# Mutating a minibinder against a Streptomyces L,D-transpeptidase domain

The target is an L,D-TPase catalytic domain-containing protein from Streptomyces.

Target sequence: MKSGSASARFGAKGLVEGTSRKQGTNTTPTGLYDLPFAFGIKAAPSGTVYKYRRVHQSSWWCEDNASRSYNRWTEPRPADCRASESEHLVAYPTQYAYALVIGFNYHRRVHGRGAGIFLHVNGRGATAGCVSVPSAAMRRILTWARPGRAPHMAIGTTSGSTAITRY

Starting binder: VKNLKKDVNQAILIDKESFEEYLKYLRKKAKKGKASEDEKNELRFLENLRKSLLKEGLYDKGGELFKKKKKKDDDDDQ

Here is the predicted structure of the unmutated complex.
């Protein structure tokens, strides 16, 4: 991402201030986010030192507002987390070949604000709220990320204030 | 005057080692008149971020970023 924003894709409905975001709006939340862990359907790229969870058939990300596992990795999907409100991670072999969790609504969850915001490999177009990049860029990011260097993603617009929820 | 400027979405990765160096790089390029429109937009965004980080005590004039390791950041486990 050293070359700037031209390499990234965003939610189909654009950016929204992260603290006022609502789930299901196809928007990408503005803010400054840490990156809790990486995951992928493919094995971690050589040189990856960041925590990397391998996706299996039973791996789900819960986005059900009624679940105690809201906005969490689950394996297997728990009974209180409906499949219709969750991502079966193996179902996205291109997008989730390599990914990083973006710490939006993660450390202190607000139900309804939205879940499952990742940095991942480009699909066919705009995202539903995630940030996506080409596969080669995603692999470089995974080898760049060092826990001791506190990598973060800053998301925002050039003319507006950044809604960095940690501030 | 702002009618001539377009809002541009930014998603920028930073860390303790790269933030200061990239900011210096962009500033130098802009001062020399060599920054692209994308680079000017990125610089504007990062300058605002720098101000916010200074205000919150997450960055200082000595270039130290994210020094607040005062509590544990545990992985989610259920």
């Amino acid at each position: 991402m050293k070359s700037g924003s031209a390499s990234a894709r965003f939610g189909a409905k654009g950016l929204v201030e992260g603290t006022s975001r609502k789930q299901g709006t196809n928007t990408t939340p503005t803010g400054l986010y840490d990156l809790p862990f990486a995951f992928g359907i493919k094995a971690a790229p050589s040189g990856t030192v960041y925590k990397y969870r391998r996706v299996h058939q039973s791996s789900w990300w819960c986005e059900d507002n009624a679940s105690r596992s809201y906005n969490r990795w689950t394996e297997p999907r728990p009974a209180d987390c409906r499949a219709s409100e969750s991502e079966h991670l193996v179902a996205y072999p291109t997008q989730y070949a390599y990914a990083l969790v973006i710490g939006f609504n993660y450390h202190r969850r607000v139900h309804g604000r939205g879940a499952g915001i990742f940095l991942h490999v480009n699909g066919r177009g705009a995202t539903a709220g995630c940030v996506s990049v080409p596969s080669a860029a995603m692999r470089r990011i995974l080898t760049w990320a060092r826990p001791g260097r506190a990598p973060h993603m800053a998301i925002g617009t050039t003319s507006g204030s950044t809604a960095i929820t940690r501030y | 005057v702002k009618n001539l400027k377009k809002d541009v979405n930014q998603a920028i990765l930073i860390d303790k080692e790269s933030f200061e160096e990239y900011l210096k790089y962009l500033r130098k390029k802009a001062k020399k008149g060599k920054a692209s429109e994308d680079e000017k937009n990125e610089l504007r965004f990062l300058e605002n971020l720098r101000k916010s980080l200074l205000k919150e005590g997450l960055y200082d004039k000595g270039g130290e970023l994210f020094k607040k390791k005062k509590k544990k950041d545990d992985d989610d486990d259920q």

All structures and binding effects here are computed rather than measured, and may be mistaken.

## The second helix and the loop beyond it

The Glu56→Trp + Phe66→Ile candidate is predicted to leave the binder less able to bind than the starting design, our initial reference. Binder Phe66 lies in a loop against target Leu32, Ala150 and His152, whereas the smaller isoleucine makes no lasting contact and the pose moves. Helix position 56 only grazes the target with either side chain, so the lost ring is the likelier cause.

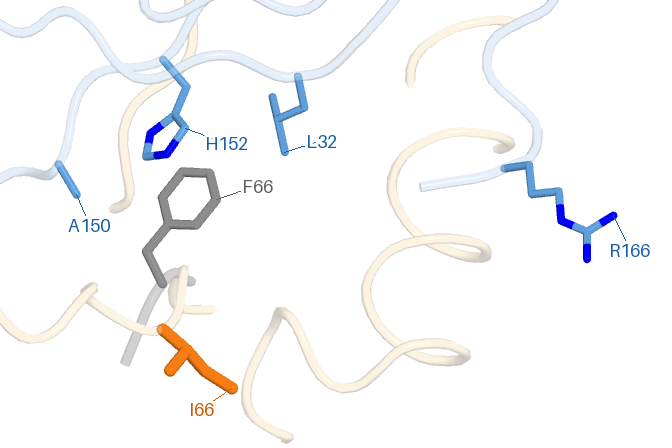
Phe66→Ile near target Leu32, Ala150 and His152, with the old side chain gray, the new one orange and target residues blue. The close-ups each come from a single predicted structure, whose polar contacts are dashed; the text follows the consensus of the predictions, so the two can differ.

If Asn41→Arg + Ser52→Tyr is made, the binder is expected to bind much worse. Both sit in the second helix. The tyrosine reaches target Tyr167, but the arginine nearly loses the contact asparagine has with target Thr158. The binder shifts and gives up contacts with target Pro151 and Ile155, perhaps to accommodate the larger side chains.

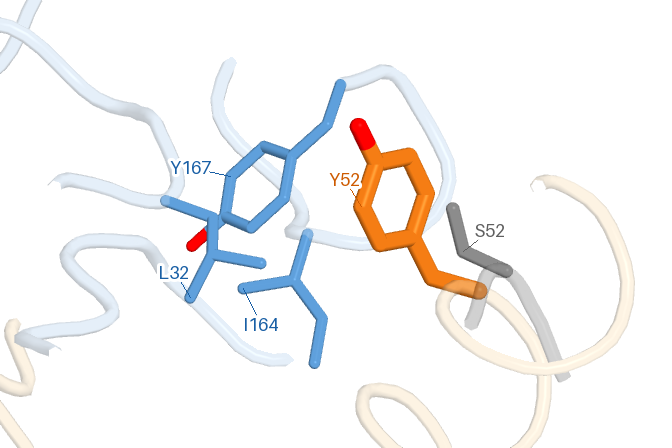
Ser52→Tyr beside target Leu32, Ile164 and Tyr167.

## The strand and its surroundings

Against the reference, Gln10→Met + Ser52→Lys is predicted to give a better binder. Strand position 10 keeps its backbone hydrogen bond to target Gly156 and its contact with target Thr158, while methionine also reaches target Gly4. Lysine rests against target Ile164, which serine only brushes. Flexible chains with nonpolar stretches may suit both sites, though their effects cannot be separated. Both mutations enter the reference.

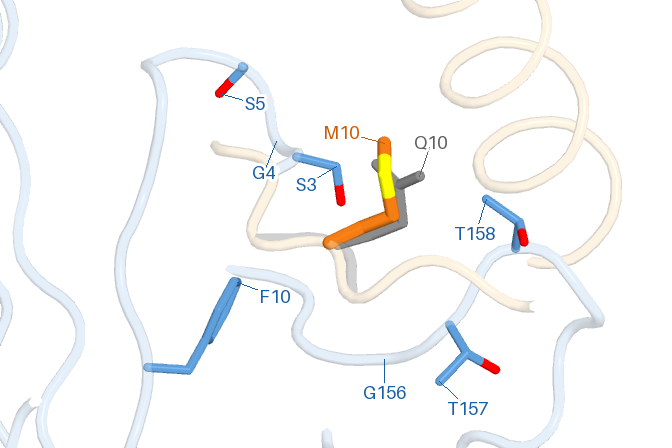
Gln10→Met with target Gly4, Gly156 and Thr158.

The Lys16→Arg + Phe66→Ile candidate's modelled binding falls short of the new reference. In the loop after the strand, arginine adds a hydrogen bond to the backbone of target Gly148 but loses lysine's contact with target Ala150. Isoleucine at 66 also leaves that alanine and scarcely reaches target His152. The pose moves again, adding to the suspicion that position 66 needs its ring.

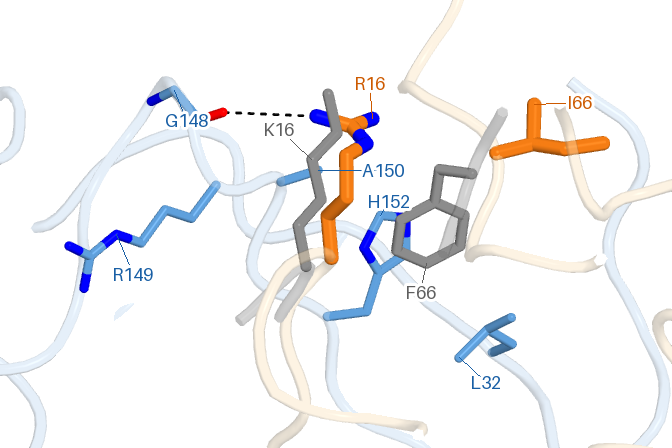
Lys16→Arg + Phe66→Ile around target Gly148, Arg149, Ala150 and His152.

Leu13→Asn + Glu17→Ile is predicted to leave the binder far less able to bind. Strand residue Leu13 nestles among target Ile141, Trp144 and Met153, and loop residue Glu17 forms a salt bridge with target Arg149. The candidate cannot be placed reliably, so its contacts are unknown. Putting a polar amide in a hydrophobic patch and removing a charge pair could each be costly.

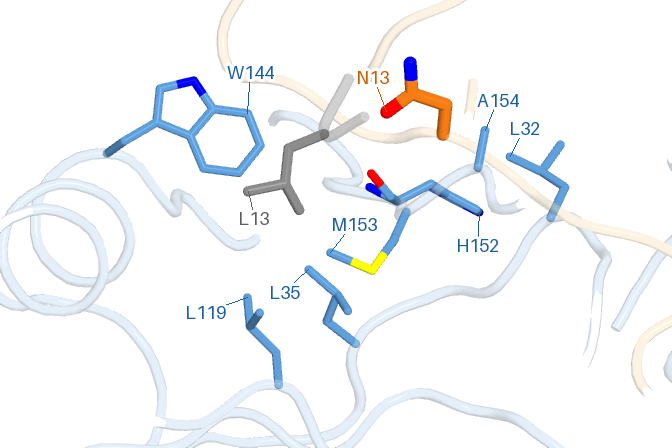
Leu13→Asn laid onto the reference pose, near target Trp144 and Met153.

With Asp7→Gln + Asp15→Ser, binding is expected to be much worse. These loop positions flank the binder's strand. Asp7 hydrogen-bonds to target Thr157, Thr158 and Ser159, but glutamine retains only a bond to the last one's backbone. Ser15 still touches target Trp144 and Arg149 but misses Pro151, and the pose shifts. The short, charged aspartates may help locate the strand's ends.

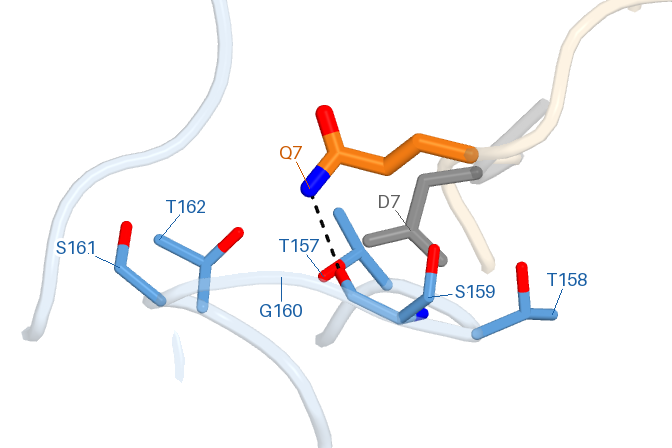
Asp7→Gln beside target Thr157, Thr158 and Ser159.

Relative to the reference, Ile14→Leu + Leu53→Val is predicted to make a far poorer binder. Leucine at strand position 14 keeps the backbone bond to target His152 but loses isoleucine's packing there. In the second helix, valine gives up a faint contact with target Leu32. These small losses hardly explain the drop, although isoleucine's β-branched shape generally favors strands.

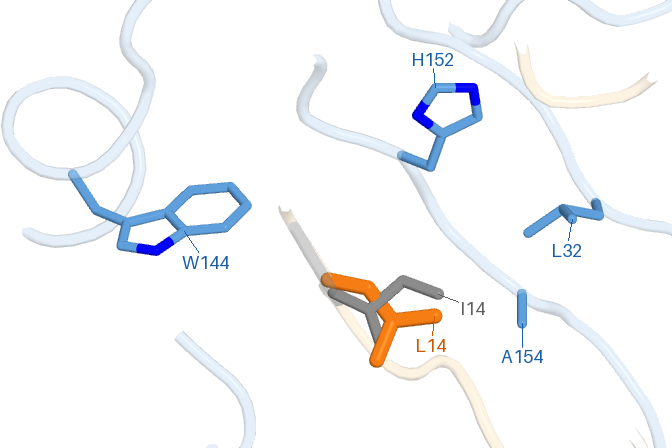
Ile14→Leu near target Leu32 and His152.

Predicted binding for Ile14→Phe + Asn41→Glu lies far below the reference. Phenylalanine keeps the contacts with target His152 and adds Leu32, while glutamate hydrogen-bonds to target Thr158. However, the pose shifts and binder Asp7 loses hydrogen bonds to target Thr158 and Ser159. The local gains may come at the expense of the overall fit.

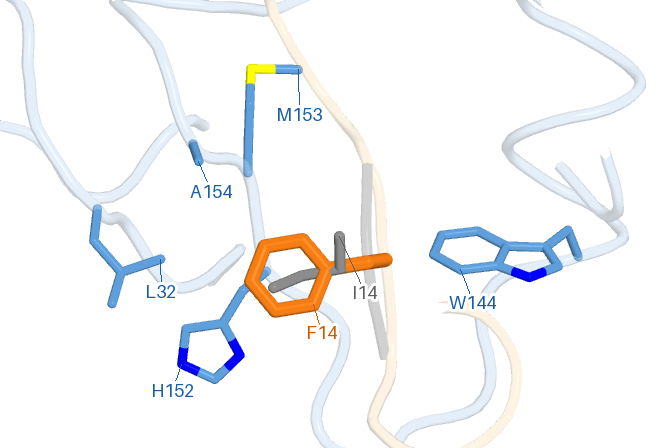
Ile14→Phe with target Leu32 and His152.

The Ile14→Phe + Arg44→Lys candidate is expected to be less able to bind. The ring again reaches target Leu32, and helix residue 44 touches target Thr158 as either arginine or lysine. Elsewhere, the binder's strand loses contacts with target Gly4 and Ser5. With a different partner the predicted penalty is smaller, but phenylalanine still shows no advantage over isoleucine.

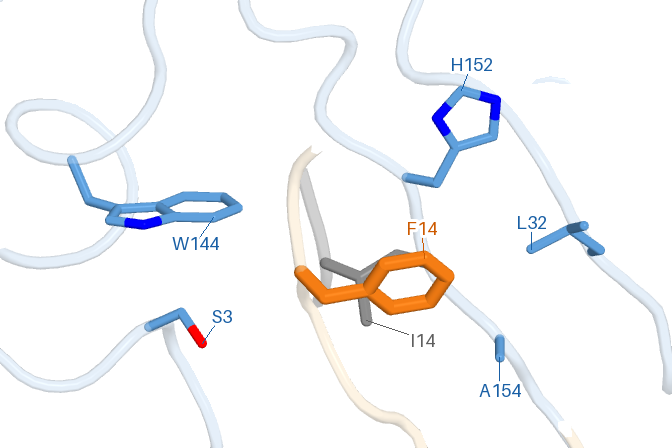
Ile14→Phe near target Leu32, Trp144 and His152.

If Asp15→Glu + Leu49→Tyr is made, the binder is predicted to bind far worse. Glutamate keeps aspartate's neighbors and adds a salt bridge with target Arg149. In the second helix, tyrosine adds target Leu32 to leucine's contacts with Ala154 and Ile164. Yet the binder moves and its Lys16 leaves target Ala150, suggesting that the extra length fits poorly at one site or both.

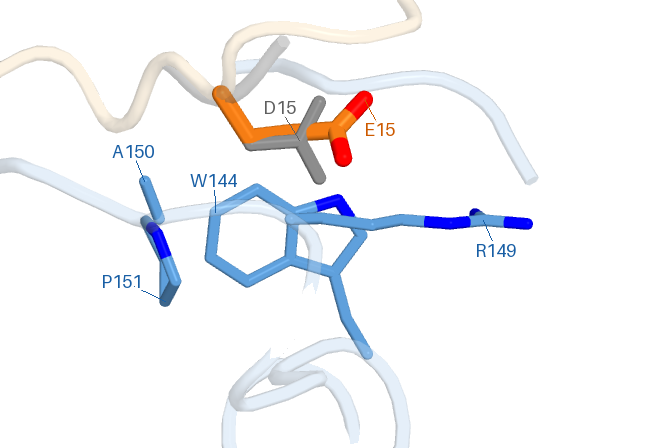
Asp15→Glu with target Trp144, Arg149 and Pro151.

## The first helix and the loops

Compared with the reference, Tyr22→Arg + Asp60→Asn is predicted to yield a better binder. Tyr22, in the first helix, has no stable target contact, whereas the long, polar arginine touches and hydrogen-bonds to target Ser3. Loop position 60 has no lasting contact in either form, though losing its negative charge could matter. The strand's contacts with target Gly4 and Ser5 disappear, so these seem dispensable. Both mutations are carried into the reference.

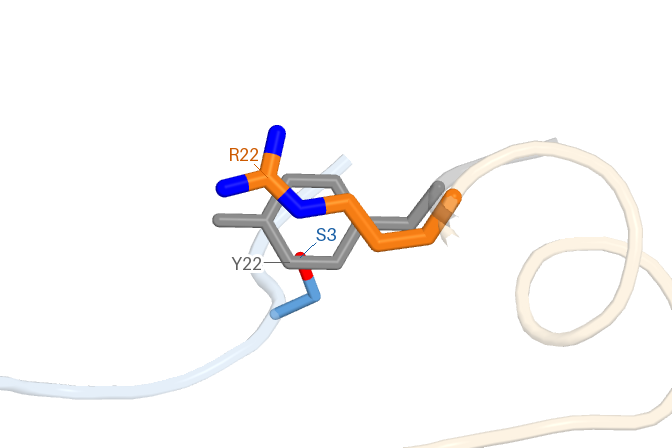
Tyr22→Arg beside target Ser3.

Modelled binding for Val8→Tyr + Phe66→Tyr trails this updated reference. Loop position 8 keeps the same contacts with target Thr158, where its hydrogen bonds use the binder's backbone. Tyr66 gains a hydrogen bond to target His152 but loses Leu32. This hints that nonpolar packing matters more at 66 than an added hydroxyl.

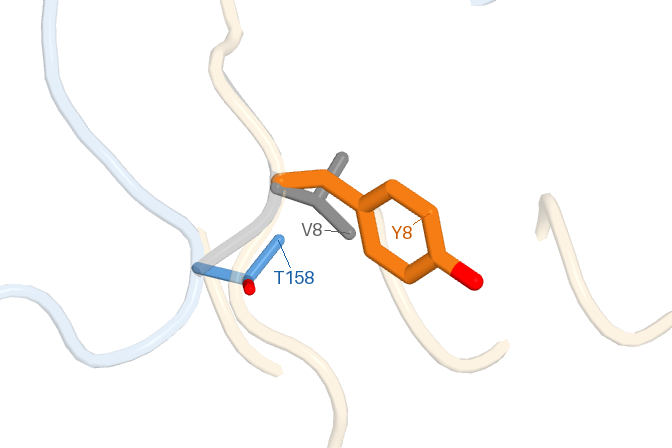
Val8→Tyr next to target Thr158.

## The second helix and the loop after the strand

Asp15→Met + Lys52→Trp is predicted to leave the binder much less able to bind. Methionine adds target Arg146 to the existing contacts, and tryptophan spreads from target Ile164 onto Leu32 and Arg166. Meanwhile, binder Lys16 and Glu17 lose packing against target Ala150 and Arg149, respectively. Replacing Asp15 may unsettle this loop, though tryptophan's bulk could also contribute.

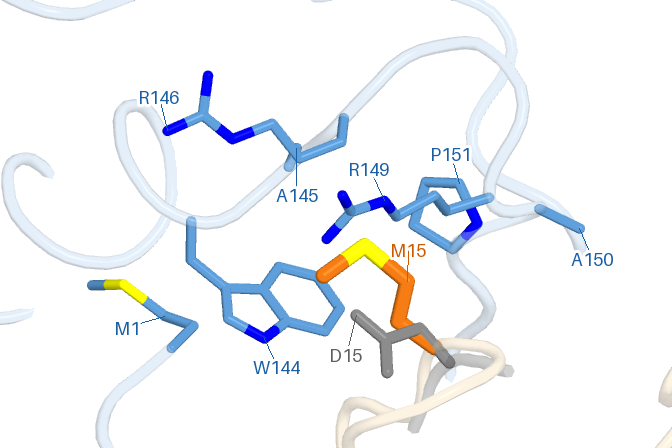
Asp15→Met among target Trp144, Arg146, Arg149 and Pro151.

With Asn48→Thr + Leu49→Lys, the binder is expected to bind worse. Threonine trades asparagine's hydrogen bond to the target Thr158 backbone for contact with Thr165. Leu49 only grazes target Ala154 and Ala163 in this reference, while lysine bonds to the target Tyr167 backbone. The pose shifts, and the new contacts apparently fail to offset binder Ala11 leaving target Val131 and binder Phe45 leaving target Gly156 and Thr157.

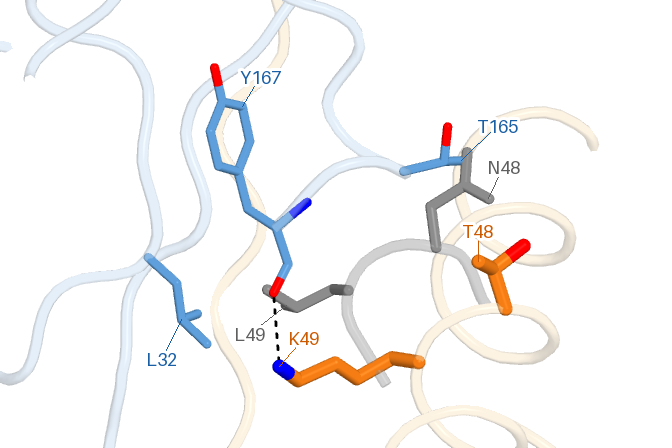
Asn48→Thr + Leu49→Lys near target Thr165 and Tyr167, with the old binder laid onto the new pose.

Against the reference, Arg44→Lys + Phe45→Trp is predicted to make a far poorer binder. Phe45 lies along the target strand from Ala154 to Thr157. Tryptophan keeps only Ala154 of these, reaching target Ile164 and Thr165 instead. The pose moves, and Lys44 lacks arginine's contact with target Thr158. Since lysine kept that contact in an earlier candidate, the larger ring is the likelier culprit.

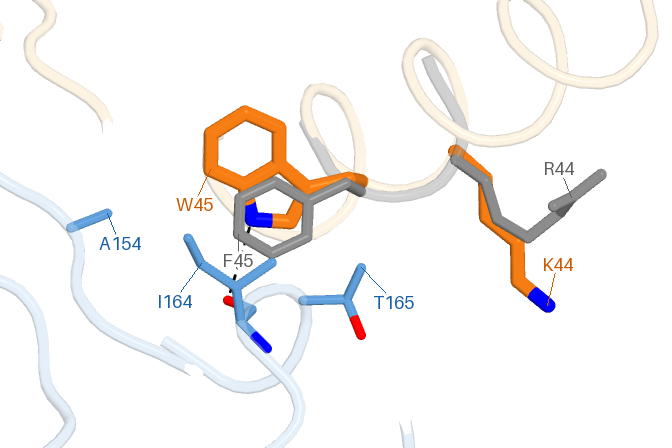
Arg44→Lys + Phe45→Trp near target Ala154, Ile164 and Thr165, with the old binder laid onto the new pose.

## What the predictions favor

The best design carries Gln10→Met + Tyr22→Arg + Ser52→Lys + Asp60→Asn. It has a confidently modelled interface and is predicted to bind better than the start.

Final binder: VKNLKKDVNMAILIDKESFEERLKYLRKKAKKGKASEDEKNELRFLENLRKKLLKEGLYNKGGELFKKKKKKDDDDDQ

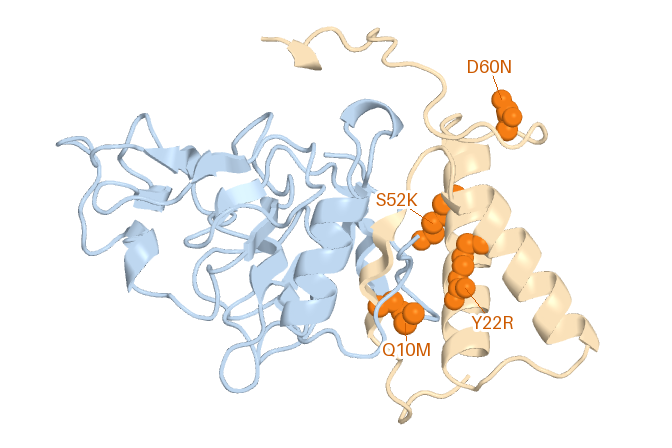
The whole final complex, with the target pale blue, the binder pale orange and side chains that differ from the start as orange spheres.

The predictions favor a binder strand that pairs with the target's edge, using backbone bonds from binder positions 8, 10, 12, 14 and 16 to target Thr158, Gly156, Ala154, His152 and Arg149. Small Ala11 and hydrophobic Leu13 cover nonpolar target surface, and β-branched isoleucine appears best at 14. At the ends, the binder does best keeping aspartates at 7 and 15, with Glu17 opposite target Arg149.

Phenylalanine is favored at binder position 45, over the target strand, and at 66, against target Leu32, Ala150 and His152. Around these, flexible side chains seem useful: Met10 by target Thr158, Arg22 by target Ser3 and Lys52 on target Ile164. Because mutations come in pairs, these individual preferences remain inferences.

The predictions argue against a polar residue at 13, swapping either phenylalanine, and new large aromatics at 14, 49 or 52. Extra contacts seem to help little when they disturb the strand's flanking loops or displace the binder.